The target was a DUF3471 domain-containing protein from Hyphomicrobiales, possibly a single domain of it: MGRHLLDSKNPLAEPPRERVAITLDPAIYDRYVGVYSLAPEFEIAITREGSSLFAQATGQGRQEIFAENDSQFFLKVVNAQLSFDVGADGRTTGMTLHQNGIDQRAPKVAP

The starting design was a minibinder of 71 residues: NEESEEEEELKLWQMIIELIQLYNAFRNNKGDKEEFRRQLEKVKRFVKKTGKASDVVRKIIRMFEKELAAL

Modelled complex:
């Protein structure tokens, strides 16, 4: 958590540097497939189709997410990023949603 | 008109995520109940205006209404 984007005097503080998508080995994408809980009754499901990964929030349509690196992804349609938390054994334990300058951890609740 | 539906879905995503952020901050004594209440009302108005929220989204809204009332 930081204070910096609460400073509205700098509207150009970060003209968005366009995030650059990469393509990962599907086995890496499969590591992140699963269901993550952001709040009671509200989950984000991560699914893979071919070389694409998608996020679907409860009751909404799915949105494609794009890899920046092996464990960090972003949406193109809104300014939001997902970081997957990988344990020492290589298994995903949760993800963190980065939006509005706030990080929200969502534990993995199903594969 | 498919883009219009996509724009509504995007707005709903943003509004619900912000609602959850305010709920979590408020629940952890790091936020303002009034900010949460105002965001919940914005979501409710958006859903009524568009008329297209799924039953699941409506259940989530009712859950947050109950959470607000419990305080």

The site spanned several target strands and their loops. The strands offered nonpolar side chains such as L38, F42, I44, L75, L97 and I102, alongside the polar Q99 and Q104, while the loops supplied E41, G59, Q60, V77 and V78, among others. Every structure and every change in binding described here was computed by a predictive model, and none was measured. The starting design, which the model could not place reliably, served as the first template, the running best on which mutations were made.

## Round 1

With E9L, Q21H and V56Q, predicted binding was essentially unchanged. In this variant, binder H21 lay against target I102 and Q104, binder Q56 hydrogen-bonded to the backbone of target G59, and binder L9 grazed target Q60. These contacts brought no clear advantage, so the starting design remained the template.

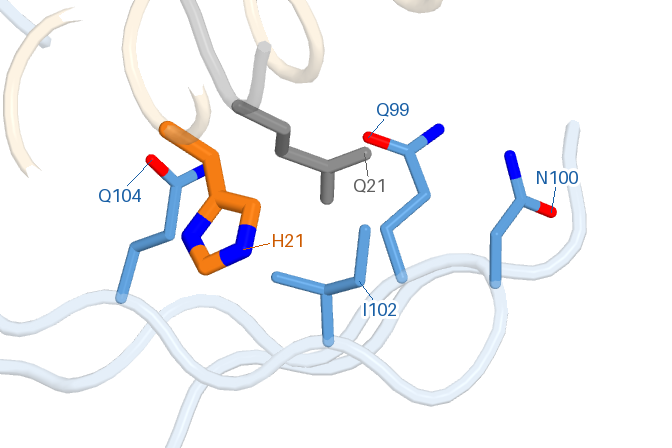
Q21H near target Q99, I102 and Q104, with the old side chain in gray, the new one in orange and target residues in blue. Each close-up shows one of several predicted models, with close polar atoms joined by dashes; a bond that most other predictions lack is treated as absent in the text.

## Round 2

The single mutation L10G increased predicted affinity greatly. The binder now had a well-defined position, with G10 of its first helix just brushing target V77 and V78. Since glycine has no side chain, the likely gain was room for the helix to settle into the site. This design became the template.

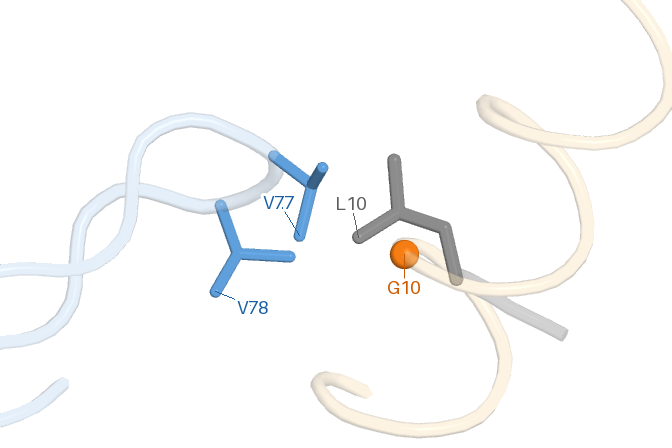
L10G beside target V77 and V78.

## Round 3

W13V, S54E and I60N together reduced predicted binding sharply. In the template, binder W13 nestled among target I44, A55, A57, L75 and V78 and hydrogen-bonded to Q99. The binder's loop residue S54 bonded to the backbone of target G59, and I60, on its third helix, rested against target F42 and T58. The variant could not be placed reliably. Valine probably left much of the tryptophan's space empty, although any of the three mutations could have contributed.

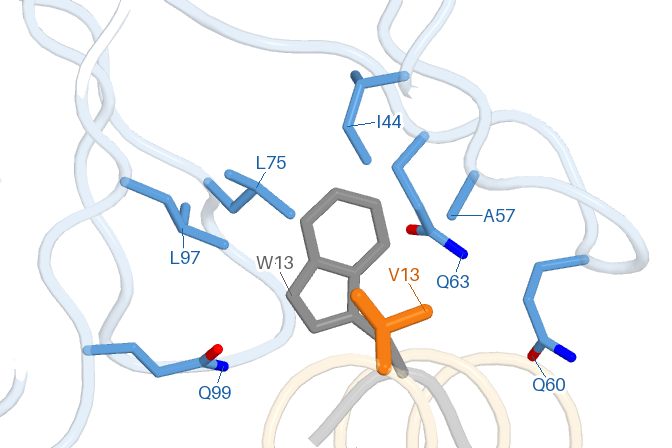
W13V among target I44, A57, L75 and Q99.

## Round 4

Combining L12M, Q21R and S54P gave what was expected to be a much weaker binder, with no dependable placement. Previously, binder L12 had leaned on target Q60, and binder Q21 had hydrogen-bonded to target Q104 and the Q99 backbone. Proline lacks the hydroxyl that S54 offered to target G59, and arginine may have fitted poorly, but their effects were not separated.

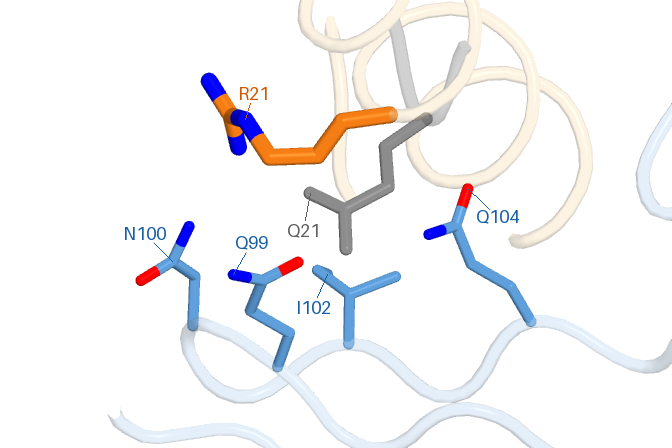
Q21R near target Q99, N100, I102 and Q104.

## Round 5

Predicted affinity decreased with I17S, E18D and S54T. Binder S17 hydrogen-bonded to target Q99, and binder D18 to target Q99 and N100. However, the isoleucine's nonpolar contact with target F42 and L97 disappeared, binder T54 failed to keep the bond to target G59, and binder Q14 lost its backbone bond to Q99. The new polar contacts apparently did not repay those losses.

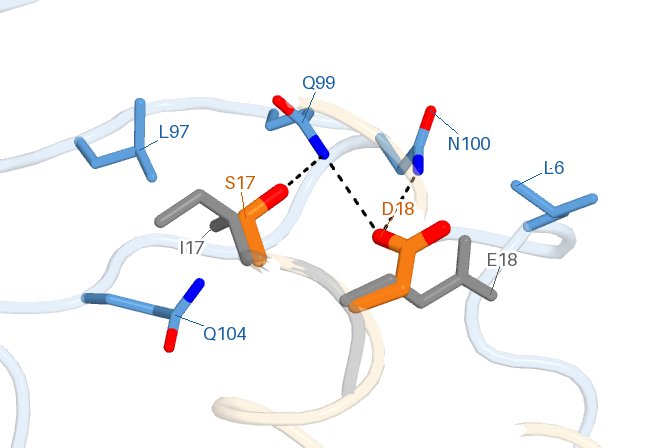
I17S and E18D near target L97, Q99 and N100, with the old binder overlaid on the new pose.

## Round 6

I17T and I20R caused a large decrease in predicted affinity, and the model no longer settled on a bound arrangement. Both binder isoleucines had touched target F42, with I17 also reaching L97 and Q99. A smaller polar residue and a charged one were plausibly poor partners for this largely hydrophobic patch.

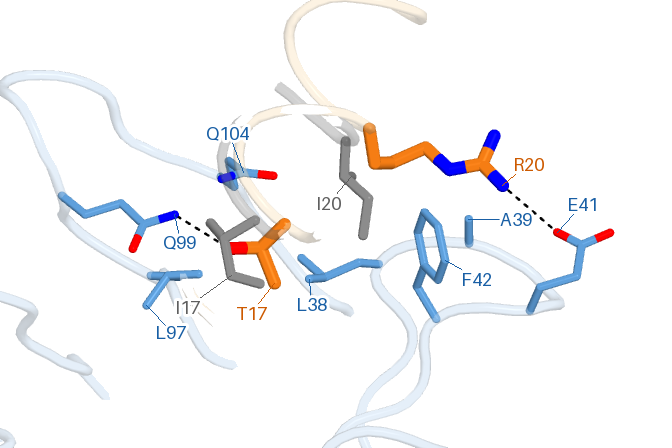
I17T and I20R facing target L38, F42 and L97.

## Round 7

After E6R, E9P and Q14P, predicted binding was greatly reduced, and the binder's position became uncertain. In the template, binder E6 and Q14 had touched target V77 and V78 respectively, while binder E9 bonded to the backbone of target G61. Proline cannot donate a helical backbone hydrogen bond, so two of them may have disrupted the first helix.

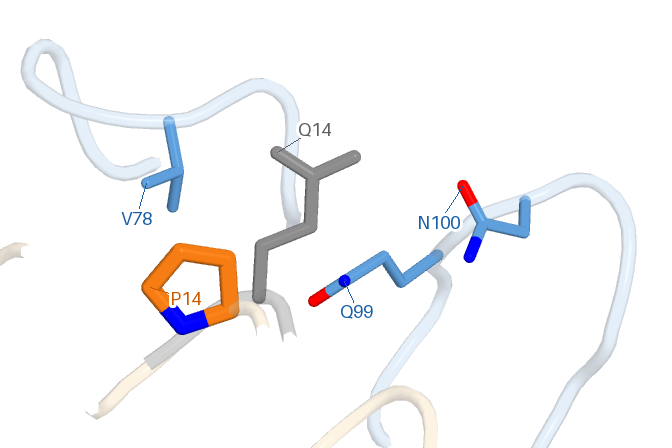
Q14P beside target V78, Q99 and N100.

## Round 8

L12E left predicted binding about the same. Glutamate lay against target Q60 as leucine had, suggesting that this position tolerated a charge. Elsewhere, binder I20 gained contact with target L38, while binder E9 lost its bond to target G61. The mutation was not kept.

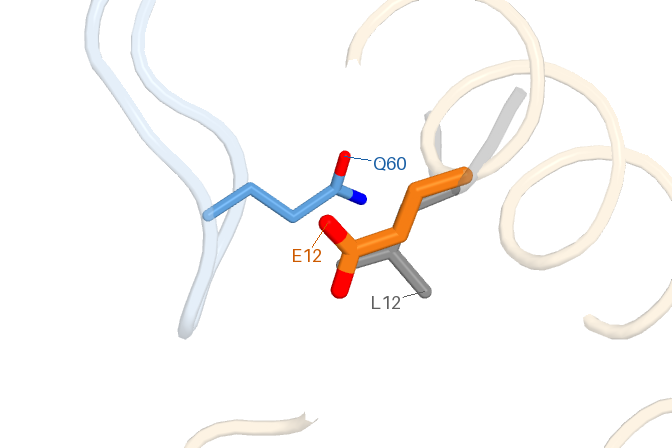
L12E next to target Q60.

## Round 9

The variant carrying E6S, Q14M and E18F was expected to be a weaker binder. Binder F18 reached target I102, but S6 only skimmed target V77, and M14 touched target V78 and Q99 without the former backbone bond. Hydrogen bonds from binder W13 to target Q99 and from binder E9 to target G61 also vanished. Added nonpolar contact seemingly could not replace that polar network.

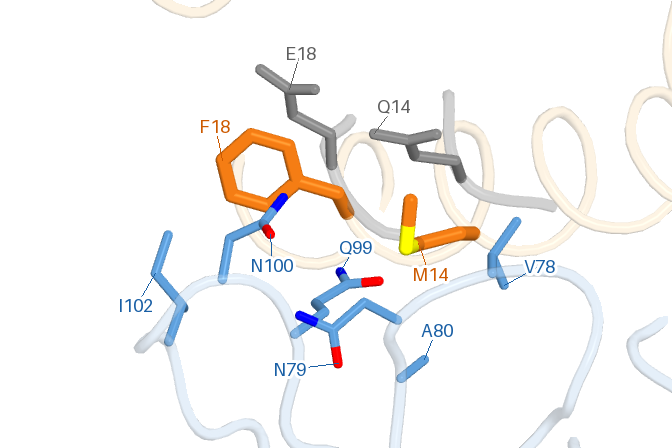
Q14M and E18F near target V78, Q99 and I102.

## Round 10

Predicted affinity fell steeply with W13E and S54H, and no reliable complex emerged. Glutamate would have brought a charge into the hydrophobic pocket around target A55, A57 and L75, which is usually costly. As in round 3, though, binder S54 and its bond to target G59 were also at stake, so the tryptophan's share remained unresolved.

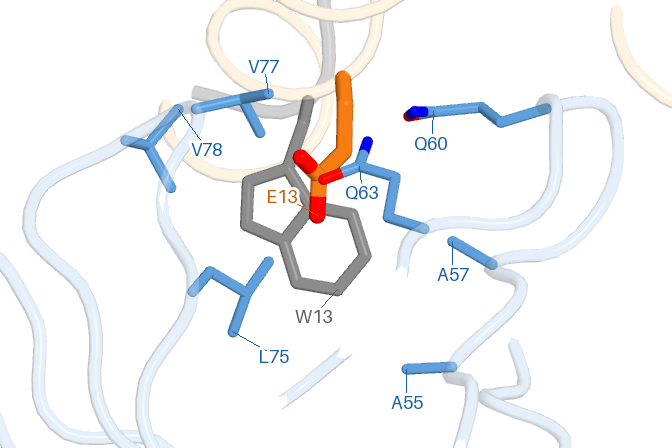
W13E among target A55, A57, L75 and V78.

## Round 11

Tried alone, E18D made no appreciable difference to predicted affinity, and the template stayed. Where glutamate had scarcely reached target Q99 and N100, aspartate hydrogen-bonded to both. Such bonds may merely have replaced bonds to water. The result also pointed toward I17S or S54T as the likelier problem in round 5.

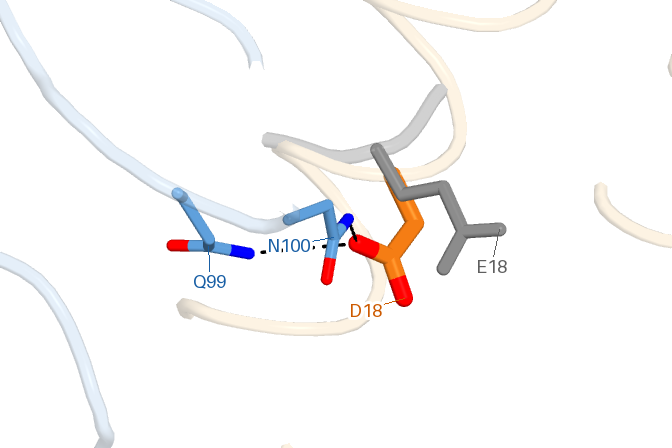
E18D beside target Q99 and N100.

## Round 12

Q14L by itself reduced predicted binding. Leucine still touched target V78 and also lay against Q99, but its backbone no longer bonded to Q99. Binder W13 lost its own bond to that residue, and binder E9 its bond to target G61. The same losses had accompanied methionine in round 9, suggesting that glutamine helped keep these polar partners aligned.

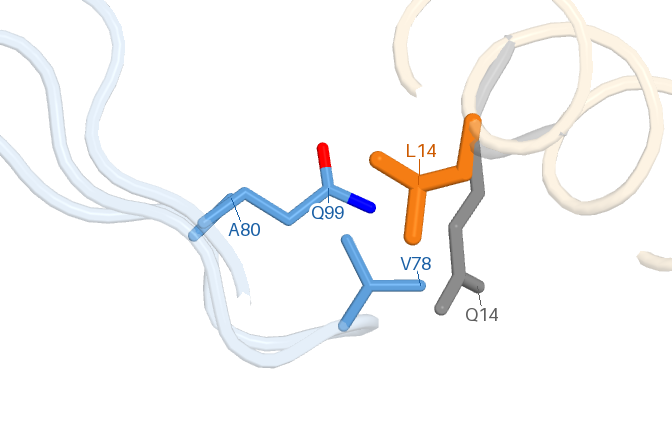
Q14L near target V78, A80 and Q99, with the old binder overlaid on the new pose.

## Round 13

Predicted binding was effectively unchanged by I16Q. Glutamine preserved the contact with target F42 and added a hydrogen bond to target Q60, while binder S54 lost its bond to target G59. Gain and loss may have cancelled, and the template kept I16.

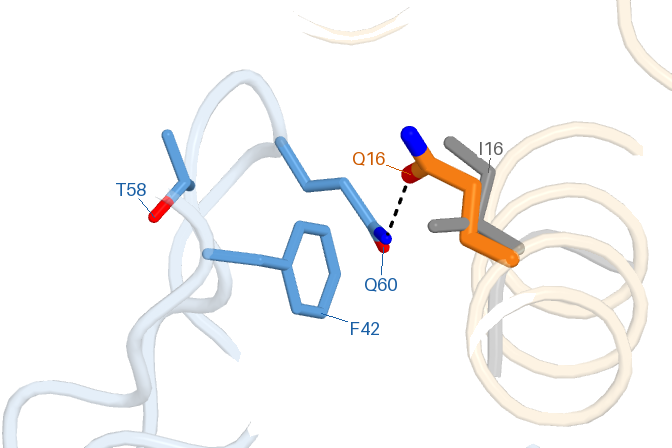
I16Q near target F42, T58 and Q60.

## Round 14

When I16Q was joined by I17L and Q21W, predicted affinity decreased. Binder L17 kept target L97 but lost F42 and Q99, while binder W21 lay on target I102 and Q104 without glutamine's side-chain bonds. The binder shifted, gaining a salt bridge from its K59 to target E41 but losing bonds to target G59 and G61. Because I16Q alone had been neutral, the other mutations, or the combination, probably disturbed the fit.

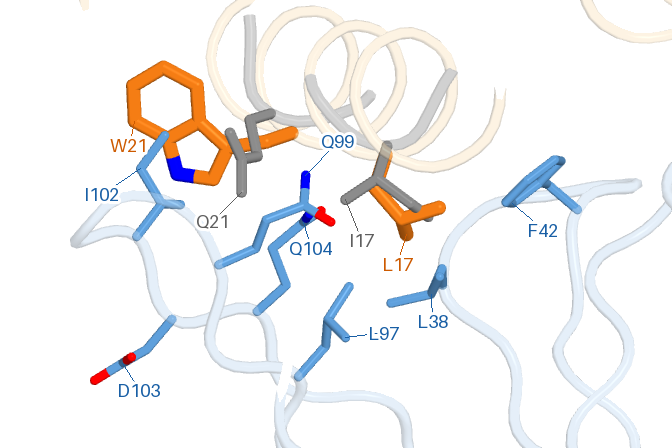
I17L and Q21W facing target F42, L97, I102 and Q104.

## Round 15

Q14N with I17Y was expected to make a weaker binder. The shorter N14 hydrogen-bonded to target Q99 but no longer reached V78. Binder Y17 bonded to the backbones of target L97 and I102 but gave up F42. Here, too, lost nonpolar contact may have outweighed new hydrogen bonds.

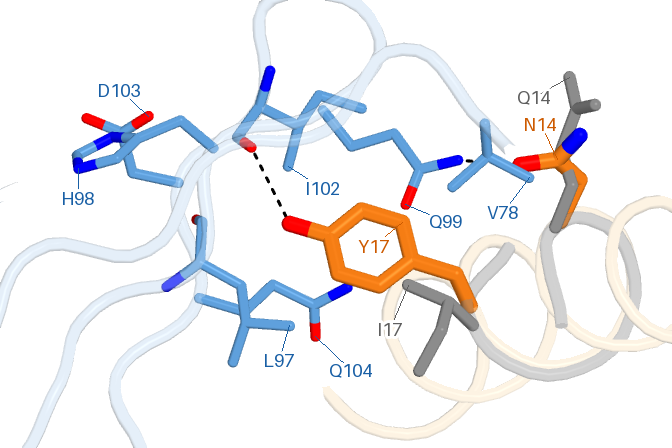
I17Y and Q14N near target V78, L97, Q99 and I102.

## Round 16

With I16L and Q21Y, predicted binding improved. Binder L16 touched target Q60 as well as F42, and binder Y21 rested on target I102 and Q104, bonding to the latter through its own backbone. Binder I17 also gained a backbone bond to Q104, and I20 reached target L38. The leucine and the aromatic ring may have covered the site more snugly, though neither was tested alone. Both entered the template.

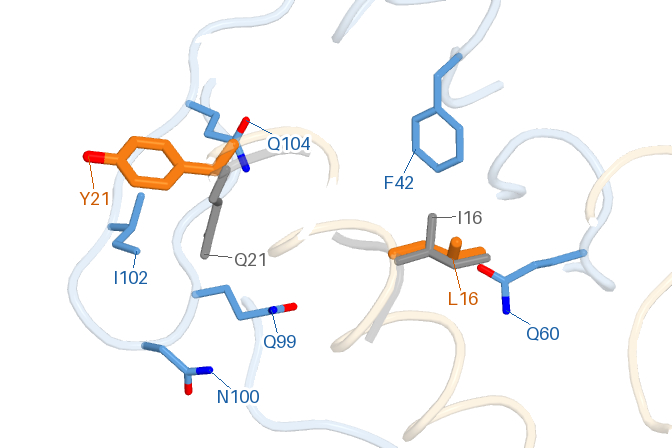
Q21Y and I16L with target F42, Q60, I102 and Q104.

## Round 17

E6D, L16F and I60A lowered predicted affinity relative to the new template. Binder D6 hardly reached target V77, and binder F16 retained target F42 but lost Q60. Binder A60 made no lasting contact where isoleucine had met target F42 and T58. Thinner packing was a plausible cause, with no single mutation isolated.

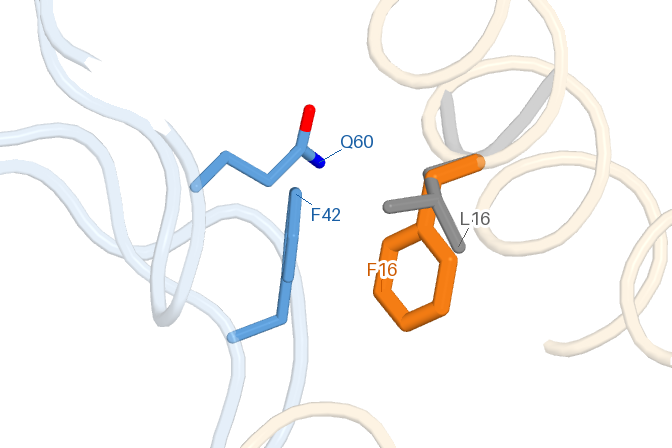
L16F beside target F42 and Q60.

## Round 18

E9Q, V57L and I60L increased predicted affinity. Binder Q9 hydrogen-bonded to target Q63 in place of Q60 and G61, and the backbone of binder W13 gained a bond to Q60. On the third helix, L57 stayed against target G59, while L60 kept target F42 and exchanged T58 for E41. The contacts did not reveal which change mattered most, and all three were kept.

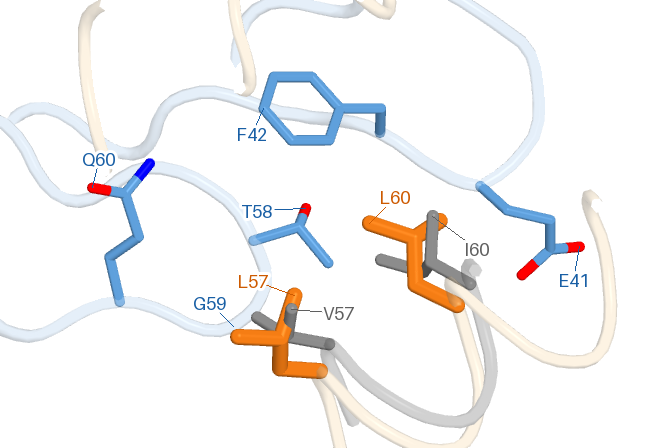
I60L and V57L near target E41, F42, T58 and G59.

## The final design

The best design overall came from round 18 and carried E9Q, L10G, I16L, Q21Y, V57L and I60L. It had a confidently modelled interface and was expected to be a far stronger binder than the start.

Its sequence was: NEESEEEEQGKLWQMLIELIYLYNAFRNNKGDKEEFRRQLEKVKRFVKKTGKASDVLRKLIRMFEKELAAL

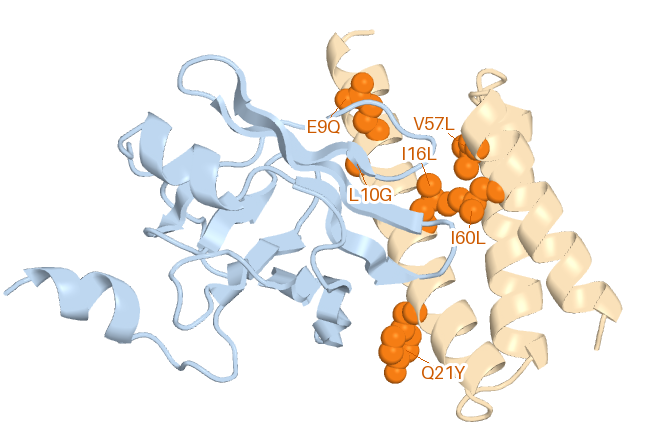
The final complex, with the target in pale blue, the binder in pale orange and side chains that differ from the start as orange spheres.

So what did this target want? The predictions favored a first helix with glycine rather than leucine at position 10, opposite target V77 and V78, the only gain traced to a single mutation. Along that helix they favored W13 in the hydrophobic pocket, Q14 beside target Q99, aliphatic L16, I17 and I20 around target F42, and Y21 over target I102 and Q104. Further support came from binder S54 bonding to target G59, Q9 bonding to target Q63, and leucines at binder positions 57 and 60. Most of these preferences were inferred from combined mutations.

The predictions disfavored leucine at binder position 14, along with designs that put prolines in the first helix, replaced W13 or S54, or placed small or polar residues at 17, 20 or 60. Positions 12 and 18 tolerated the acidic replacements tried, but extra hydrogen bonds alone did not improve predicted binding, and designs that traded nonpolar packing for them fared worse.